The target is the antitoxin VbhA domain-containing protein from Microvirga.

Target sequence: MTYSRDTTAISEITGQAVNTWSEEWQHECEARAVLKMSKEERDRFFNGKKDADGKTIDRGVISIRGLKSAEQIRTTVERMQVARG

Starting antibody Fv, numbered sequentially along each chain: VH: EVQLVQSGAEVKKPGASVKVSCKASGYTFTDYEMHWVRQAPGQGLEWIGGIDLENGEEFYRRKFQGRVTMTADTSTSTVYMELSSLRSEDTAVYYCARGMGKAGPFDYWGQGTLVTVSS VL: DVQVTQSPSSLSASVGDRVTITCRSSESVFLLSYRRGSSWYLHKPGKAPQLLIYEASKRFSGVPDRFSGSGSGTDFTLTISSLQPEDFATYYCQQVYLSNYTFGQGTKVEIK

Folding the sequences together gives this model.
């Protein structure tokens, strides 16, 4: 037996239903999280963090998913801010 | 046909270092990440860190930062993990594991290398 | 940091039983990202761990269809629909957040 999960949620940006497996929903979830982050947390999220010796502590979105993905998340953050008014 | 073959068991004293090797075959070595995971006696699995073999970037769990170094030799398709300043709690079986894509799961694992740290 | 907790820590079961193991993350953000980074492994003493499920619900190559995975929020489950003798092992969930990997503490499935 497997558990089912919701496949539909309401977009905070458009007010319309969106598939929770979609890239659109993923970006909304990430944007919502980014809006709750401090400046330092946002920098770490996008750019990662290295220690004093230059060794990687965290890889960021840019390193893992590329600049295009990072720009899409930033755009979604802006759209969400506008939607919230 | 993917195989990860690790070097043999090691016995070390506290304060020493250990270097464990993991030789890969059956796939394009530089297309994947290689990770290291250990299991101390009676404990669960613990991720140590990894290396992205496409770009050479090393990344480590915070608790191991400063004590671990991961390197690779692409000519022999071999990854190395060196853990320094050994303590008795570092006694564990150490596994190498191949990552499926960036930040992906570990699909193939080495046979494990027992490292014993004793006075 | 993300912490990952499995439930139960151990269980006793008989061949043919349905077994459900739950994995919960301490972070509820990036629901879709946790799904992509959610995996299940089987580990037997003296052997390397084996990947069973990745991306919350996808079976790895060669894994029998009695193994299934699903997720909701920060809760992810592994279900074995009919336990077989070779399934008595310790099971680990794993979450990946960006580039940080965290294993659950394990669930030992023992013969009753």
């Amino acid at each position: 037996m497997t558990y089912s999960r919701d496949t539909t949620a309401i977009s905070e940006i458009t007010g319309q239903a969106v598939n929770t497996w979609s890239e659109e929903w993923q970006h909304e979830c990430e944007a919502r999280a980014v809006l709750k982050m401090s400046k330092e947390e946002r920098d770490r999220f996008f750019n990662g963090k290295k220690d004093a010796d230059g060794k990687t502590i965290d890889r960021g979105v840019i390193s893992i998913r590329g600049l295009k993905s990072a720009e899409q998340i930033r755009t979604t953050v802006e759209r969400m801010q506008v939607a919230r008014g | 046909e993917v195989q990860l073959v690790q070097s043999g068991a090691e016995v070390k004293k506290p304060g020493a270092s250990v270097k464990v090797s993991c030789k890969a075959s059956g796939y394009t070595f530089t297309d994947y990440e290689m990770h290291w995971v250990r299991q101390a006696p009676g404990q669960g699995l613990e991720w140590i860190g990894g290396i992205d073999l496409e770009n050479g970037e090393e990344f480590y769990r915070r608790k191991f930062q400063g004590r671990v170094t991961m390197t690779a030799d692409t000519s022999t398709s071999t990854v190395y993990m060196e853990l320094s300043s050994l303590r008795s709690e570092d006694t564990a079986v150490y596994y190498c594991a191949r990552g499926m894509g960036k930040a992906g799961p570990f699909d193939y694992w080495g046979q494990g290398t027992l490292v014993t740290v004793s006075s | 940091d993300v912490q990952v907790t499995q439930s139960p820590s151990s269980l006793s079961a008989s061949v043919g039983d349905r077994v459900t193991i739950t994995c919960r993350s301490s972070e509820s953000v990036f629901l879709l990202s946790y799904r992509r980074g959610s995996s299940w492994y089987l580990h037997k003493p003296g052997k390397a761990p084996q990947l069973l499920i990745y991306e919350a619900s996808k079976r790895f190559s060669g894994v029998p269809d009695r193994f299934s995975g699903s997720g909701s929020g920060t809760d992810f489950t592994l279900t074995i629909s009919s336990l077989q003798p070779e399934d008595f092992a310790t099971y680990y969930c794993q979450q990946v957040y960006l580039s940080n990997y965290t294993f659950g503490q394990g669930t030992k499935v023992e013969i009753k």

Every structure here is predicted, and every outcome is computed from those models rather than measured.

The first variant, light F30N with light R35Q, ranks about level with the starting design, which stays as the template, the best design so far. Light Phe30 lies against Met37 and Phe45 of the target, and Asn finds no lasting partner in its place. Gln35 rests on target Trp21 much as Arg did. Light Tyr97 now meets Phe45, which may make up for the missing ring.

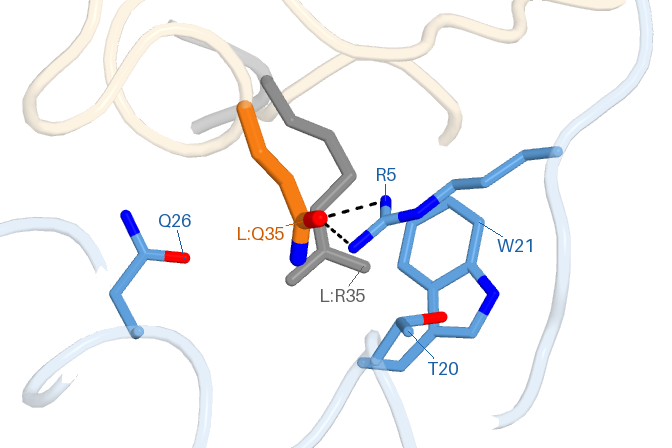
Light R35Q near target Arg5, Thr20, Trp21 and Gln26, with the old side chain gray, the new one orange and the target's residues blue. These views use one predicted model apiece and draw its polar contacts as dashes; the discussion ignores those that don't recur across predictions.

Heavy D52S with heavy K102Y ranks worse than the template. Heavy Asp52 only grazes target Arg59, while heavy Lys102 leans on target Ile64. With both replaced, the antibody cannot be placed reliably, so there are no new contacts to read. The pair removes an acid near an arginine and trades a flexible chain for a ring, and either could be the cost.

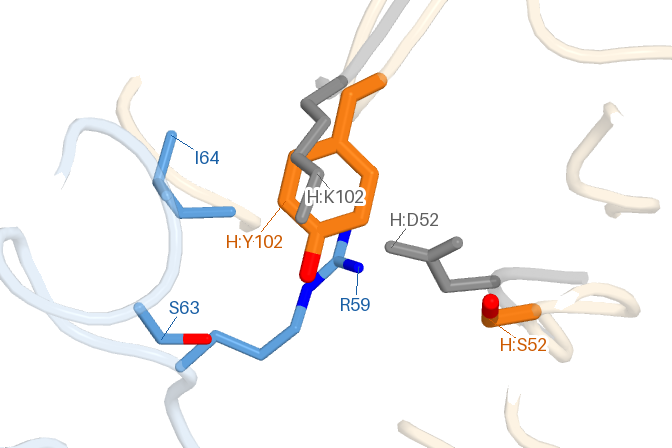
Heavy K102Y and D52S with target Arg59, Ser63 and Ile64.

Pairing light R35Q with light N100T leaves the ranking essentially unchanged, and the template stays. Gln35 again keeps the contact with target Trp21. Thr100 gives up the hydrogen bond from Asn100 to target Asp58, which therefore looks dispensable. Elsewhere, light Leu32 reaches target Glu30 and heavy Phe59 leaves target Thr56.

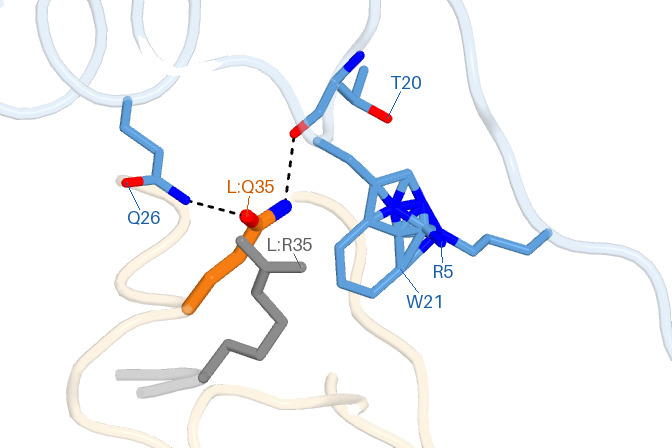
Light R35Q among target Arg5, Thr20, Trp21 and Gln26.

Heavy K102Y on its own scores far below the template. Where Lys102 lies along target Ile64, Tyr leaves the complex without a dependable arrangement. This substitution is thus enough to do damage without D52S. An aromatic ring beside an isoleucine sounds reasonable, but the site may have room only for something slender and flexible.

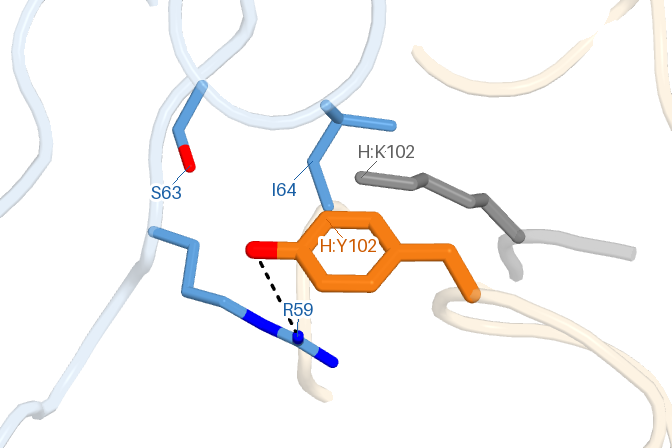
Heavy K102Y beside target Arg59, Ser63 and Ile64.

Light Y97V ranks about the same as the template and is not kept. Neither Tyr nor Val holds a consistent contact with the target in this comparison. The antibody does shift: light Leu32 gains target Glu30, while heavy Phe59 loses Thr56, light Thr77 loses Tyr3, and light Ser99 loses its hydrogen bond to the Arg59 backbone. The rearrangement apparently costs little overall.

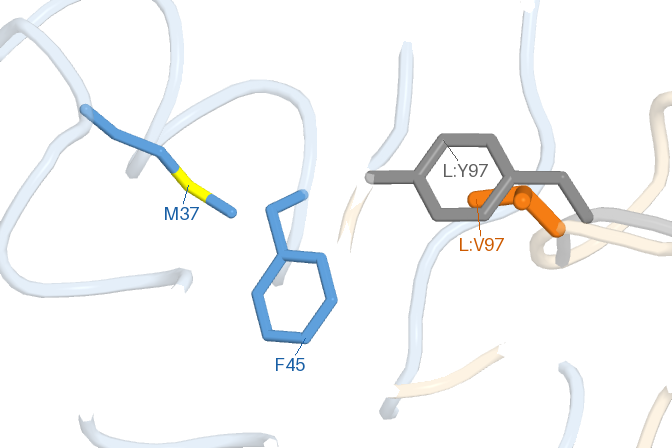
Light Y97V with target Met37 and Phe45.

The variant with heavy D52Q and heavy F59E ranks far worse. In the template, heavy Phe59 covers target Thr56 and Arg59, with heavy Asp52 at the fringe of that arginine. The variant has no trustworthy placement. Glu could in principle pair with Arg59, but it lacks the flat face of Phe, a plausible loss although this variant cannot separate the substitutions.

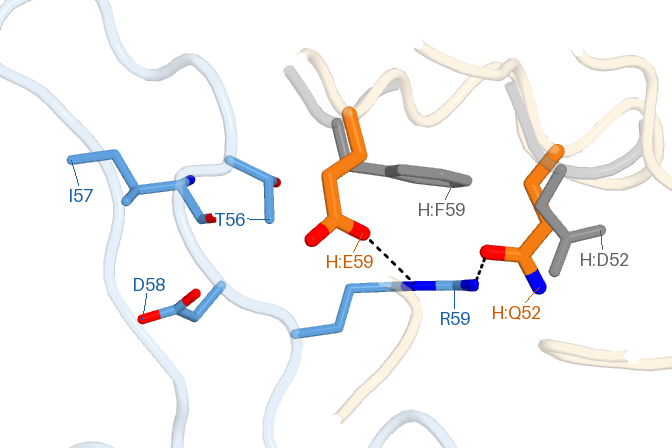
Heavy F59E and D52Q with target Thr56, Ile57, Asp58 and Arg59.

Heavy E33W with heavy F59Y scores far below the template. Heavy Glu33 forms a salt bridge with target Arg59, the residue that heavy Phe59 also lies against, and after the changes the docking is uncertain. Phe to Tyr adds only a hydroxyl, whereas Glu to Trp removes the charge and adds much bulk, so E33W is the likelier cause.

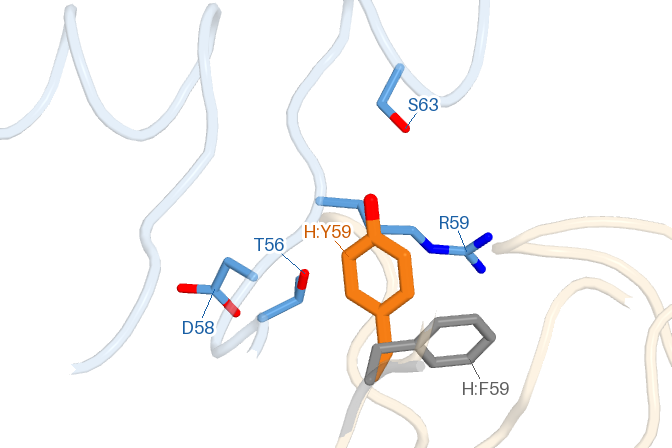
Heavy F59Y with target Thr56, Asp58, Arg59 and Ser63, the variant superposed on the template's pose.

Light V29P with light A56L ranks better and becomes the template. Pro29 keeps the contact that Val makes with target Ala33. Ala56 has no regular partner, but the longer Leu reaches target Trp21, whose indole suits an aliphatic side chain. Light Tyr97 also gains a hydrogen bond to target Glu30, and light Thr77 leaves Tyr3. The benefit could come from the new packing, from proline stiffening CDR-L1, or from both.

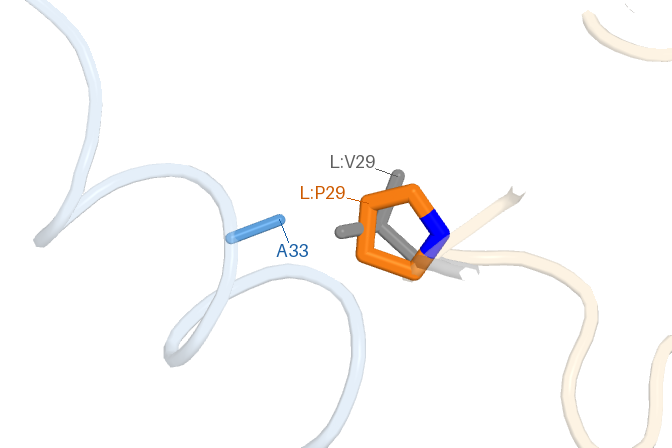
Light V29P next to target Ala33.

Combining heavy E33W with light R36E puts the variant far below the new template. Light Arg36 sits close to target Arg65, so reversing its charge might be expected to relieve repulsion. However, the salt bridge from heavy Glu33 to target Arg59 is removed too, and no reliable complex emerges. Both variants carrying Trp33 fare alike, which points to that substitution and leaves the effect of R36E unknown.

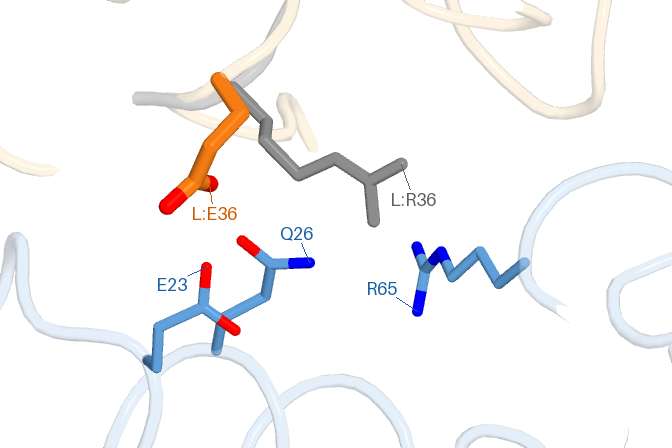
Light R36E with target Glu23, Gln26 and Arg65, the variant superposed on the template's pose.

Heavy A103I with light L56P ranks far worse. Ile103 touches target Ile64 just as Ala does, while Pro56 loses the contact of Leu with target Trp21. Heavy Lys102 now comes near the like charge of target Arg59, and light Ser99 loses its hydrogen bond to that arginine, although light Asp75 picks up target Tyr3. Uncovering Trp21 and disturbing the surroundings of Arg59 may both contribute.

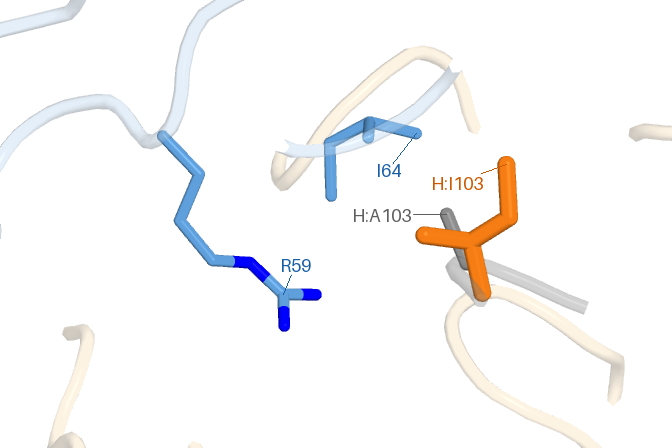
Heavy A103I with target Arg59 and Ile64.

Heavy K102V with light L98I scores far below the template. Heavy Lys102 here only brushes target Ser63 and Ile64, but light Leu98 nestles among target Phe45, Val61 and Ile64. The variant's position on the target is unresolved. Both new residues branch at the beta carbon, and Ile may fit that hydrophobic patch poorly despite matching Leu in size. Losing Lys102 could equally be responsible.

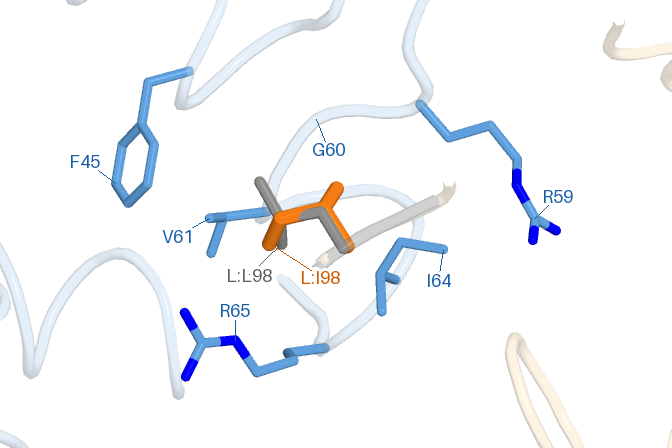
Light L98I with target Phe45, Arg59, Gly60, Val61, Ile64 and Arg65.

Heavy D52Q with light L32F scores above the template, and both substitutions are carried forward. Gln52, like Asp, only skims target Arg59. Light residue 32 swaps a glancing contact with target Cys29 for an equally faint one with Trp21. Heavy Lys102 gains a hydrogen bond to the backbone of target Ser63, but the substituted residues' own contacts do not explain the result. Since Gln52 is acceptable here, F59E becomes the stronger suspect in their earlier pairing.

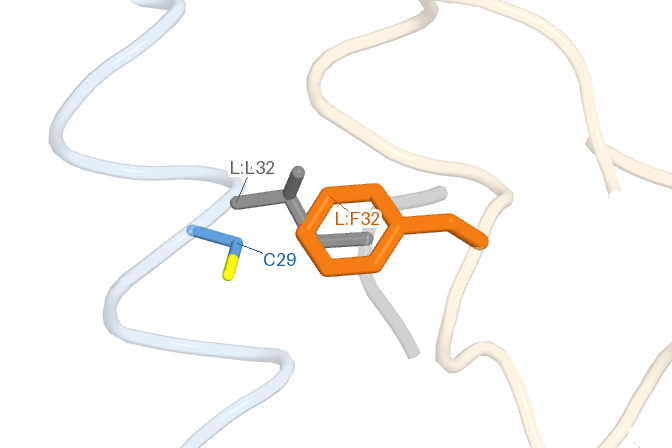
Light L32F with target Cys29.

With light F30Q and light Y97D, the design ranks worse. Light Phe30 spreads across target Glu30, Ala33, Met37 and Phe45, whereas Gln merely grazes Cys29, Glu30, Arg32 and Ala33. Light Tyr97 hydrogen-bonds to Glu30 and lies against Phe45; Asp does neither, and may be repelled by the glutamate. New contacts form, including a salt bridge from light Arg36 to target Glu23, but others go, such as heavy Ala103 against Ile64. Polar side chains seem a poor exchange for these rings on a largely nonpolar surface.

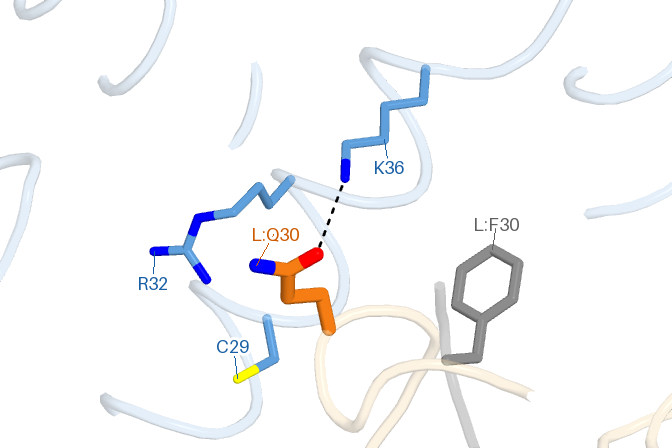
Light F30Q with target Cys29, Arg32 and Lys36, the template superposed on the variant's pose.

Light L98Y with light Y101I ranks far worse than the template. Tyr98 keeps target Phe45 but loses Val61 and Ile64, and Ile101 gives up the faint contact of Tyr with target Arg59. The antibody shifts, with light Phe30 moving from target Glu30 to Cys29 and light Phe32 reaching Phase45. Heavy Glu57 and Ala103 stop resting on Arg59 and Ile64, respectively. The larger ring at 98 may be levering the interface out of register, though it is not tested alone.

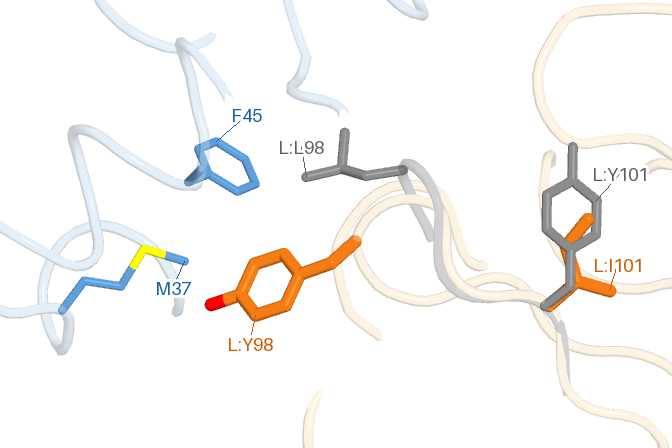
Light L98Y and Y101I with target Met37 and Phe45, the template superposed on the variant's pose.

Heavy A103D alone ranks better and gives the new template. Asp103 lies against target Ile64 as Ala does, so the visible differences are elsewhere. Heavy Glu57 turns its packing against target Arg59 into a salt bridge, and light Ser38 meets Trp21, while heavy Phe59 leaves Thr56. Heavy Lys102 also comes close to Arg59. An acid next to that lysine may ease the crowding of positive charge, but this is an inference, as Asp103 shows no salt bridge of its own to the target.

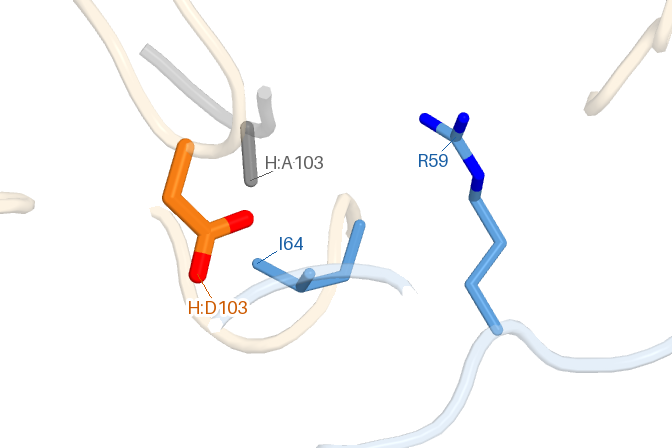
Heavy A103D with target Arg59 and Ile64.

Heavy D103L with light Y34H scores far below the template. Heavy Asp103 sits against target Ile64 and light Tyr34 against target Gln26, and without them the model settles on no convincing complex. Like Ile before it, Leu puts a larger hydrophobic group at 103, which suggests a preference for something smaller or acidic. Each comes with a second substitution, however, and the loss of Tyr34 may matter here.

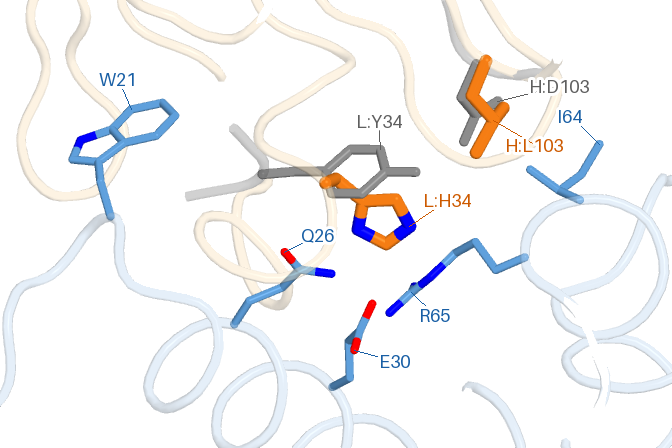
Light Y34H and heavy D103L with target Trp21, Gln26, Glu30, Ile64 and Arg65, the variant superposed on the template's pose.

The best design overall carries heavy D52Q and A103D with light V29P, L32F and A56L. It ranks far better than the start, and its interface is predicted with confidence.

Final sequence: VH: EVQLVQSGAEVKKPGASVKVSCKASGYTFTDYEMHWVRQAPGQGLEWIGGIQLENGEEFYRRKFQGRVTMTADTSTSTVYMELSSLRSEDTAVYYCARGMGKDGPFDYWGQGTLVTVSS VL: DVQVTQSPSSLSASVGDRVTITCRSSESPFLFSYRRGSSWYLHKPGKAPQLLIYELSKRFSGVPDRFSGSGSGTDFTLTISSLQPEDFATYYCQQVYLSNYTFGQGTKVEIK

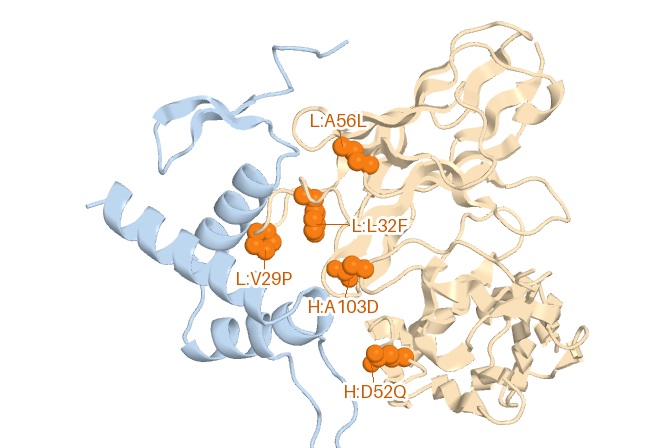
The whole final complex, with the target pale blue, the antibody pale orange and side chains that differ from the start as orange spheres.

The predictions favor a binder that meets the target's basic loop with acids from the heavy chain. Heavy Glu33 and Glu57 pair with target Arg59, Glu57 also with Lys50, and Glu58 with Lys55, while heavy Phe59 lays its ring against the arginine. Beside target Ile64, single substitutions favor Lys over Tyr at heavy 102 and Asp over Ala at heavy 103.

From the light chain they favor well-fitted nonpolar side chains, although this evidence comes from paired substitutions. Light Leu98 suits the target's Phe45, Val61 and Ile64 patch, light Phe30 spans the surface from Glu30 to Phase45, and light Leu56 joins light Ser33, Ser38 and Phe76 around target Trp21. Light Tyr97 adds packing against Phase45 and a hydrogen bond to Glu30. Light positions 35 and 100 appear tolerant, at least in the starting design.

The changes to avoid in these models are Tyr at heavy 102 and, less certainly, Trp at heavy 33, Glu at heavy 59, Val at heavy 102, large hydrophobic residues at heavy 103, Pro at light 56, a differently shaped residue at light 98, and polar replacements for light Phe30 and Tyr97 together.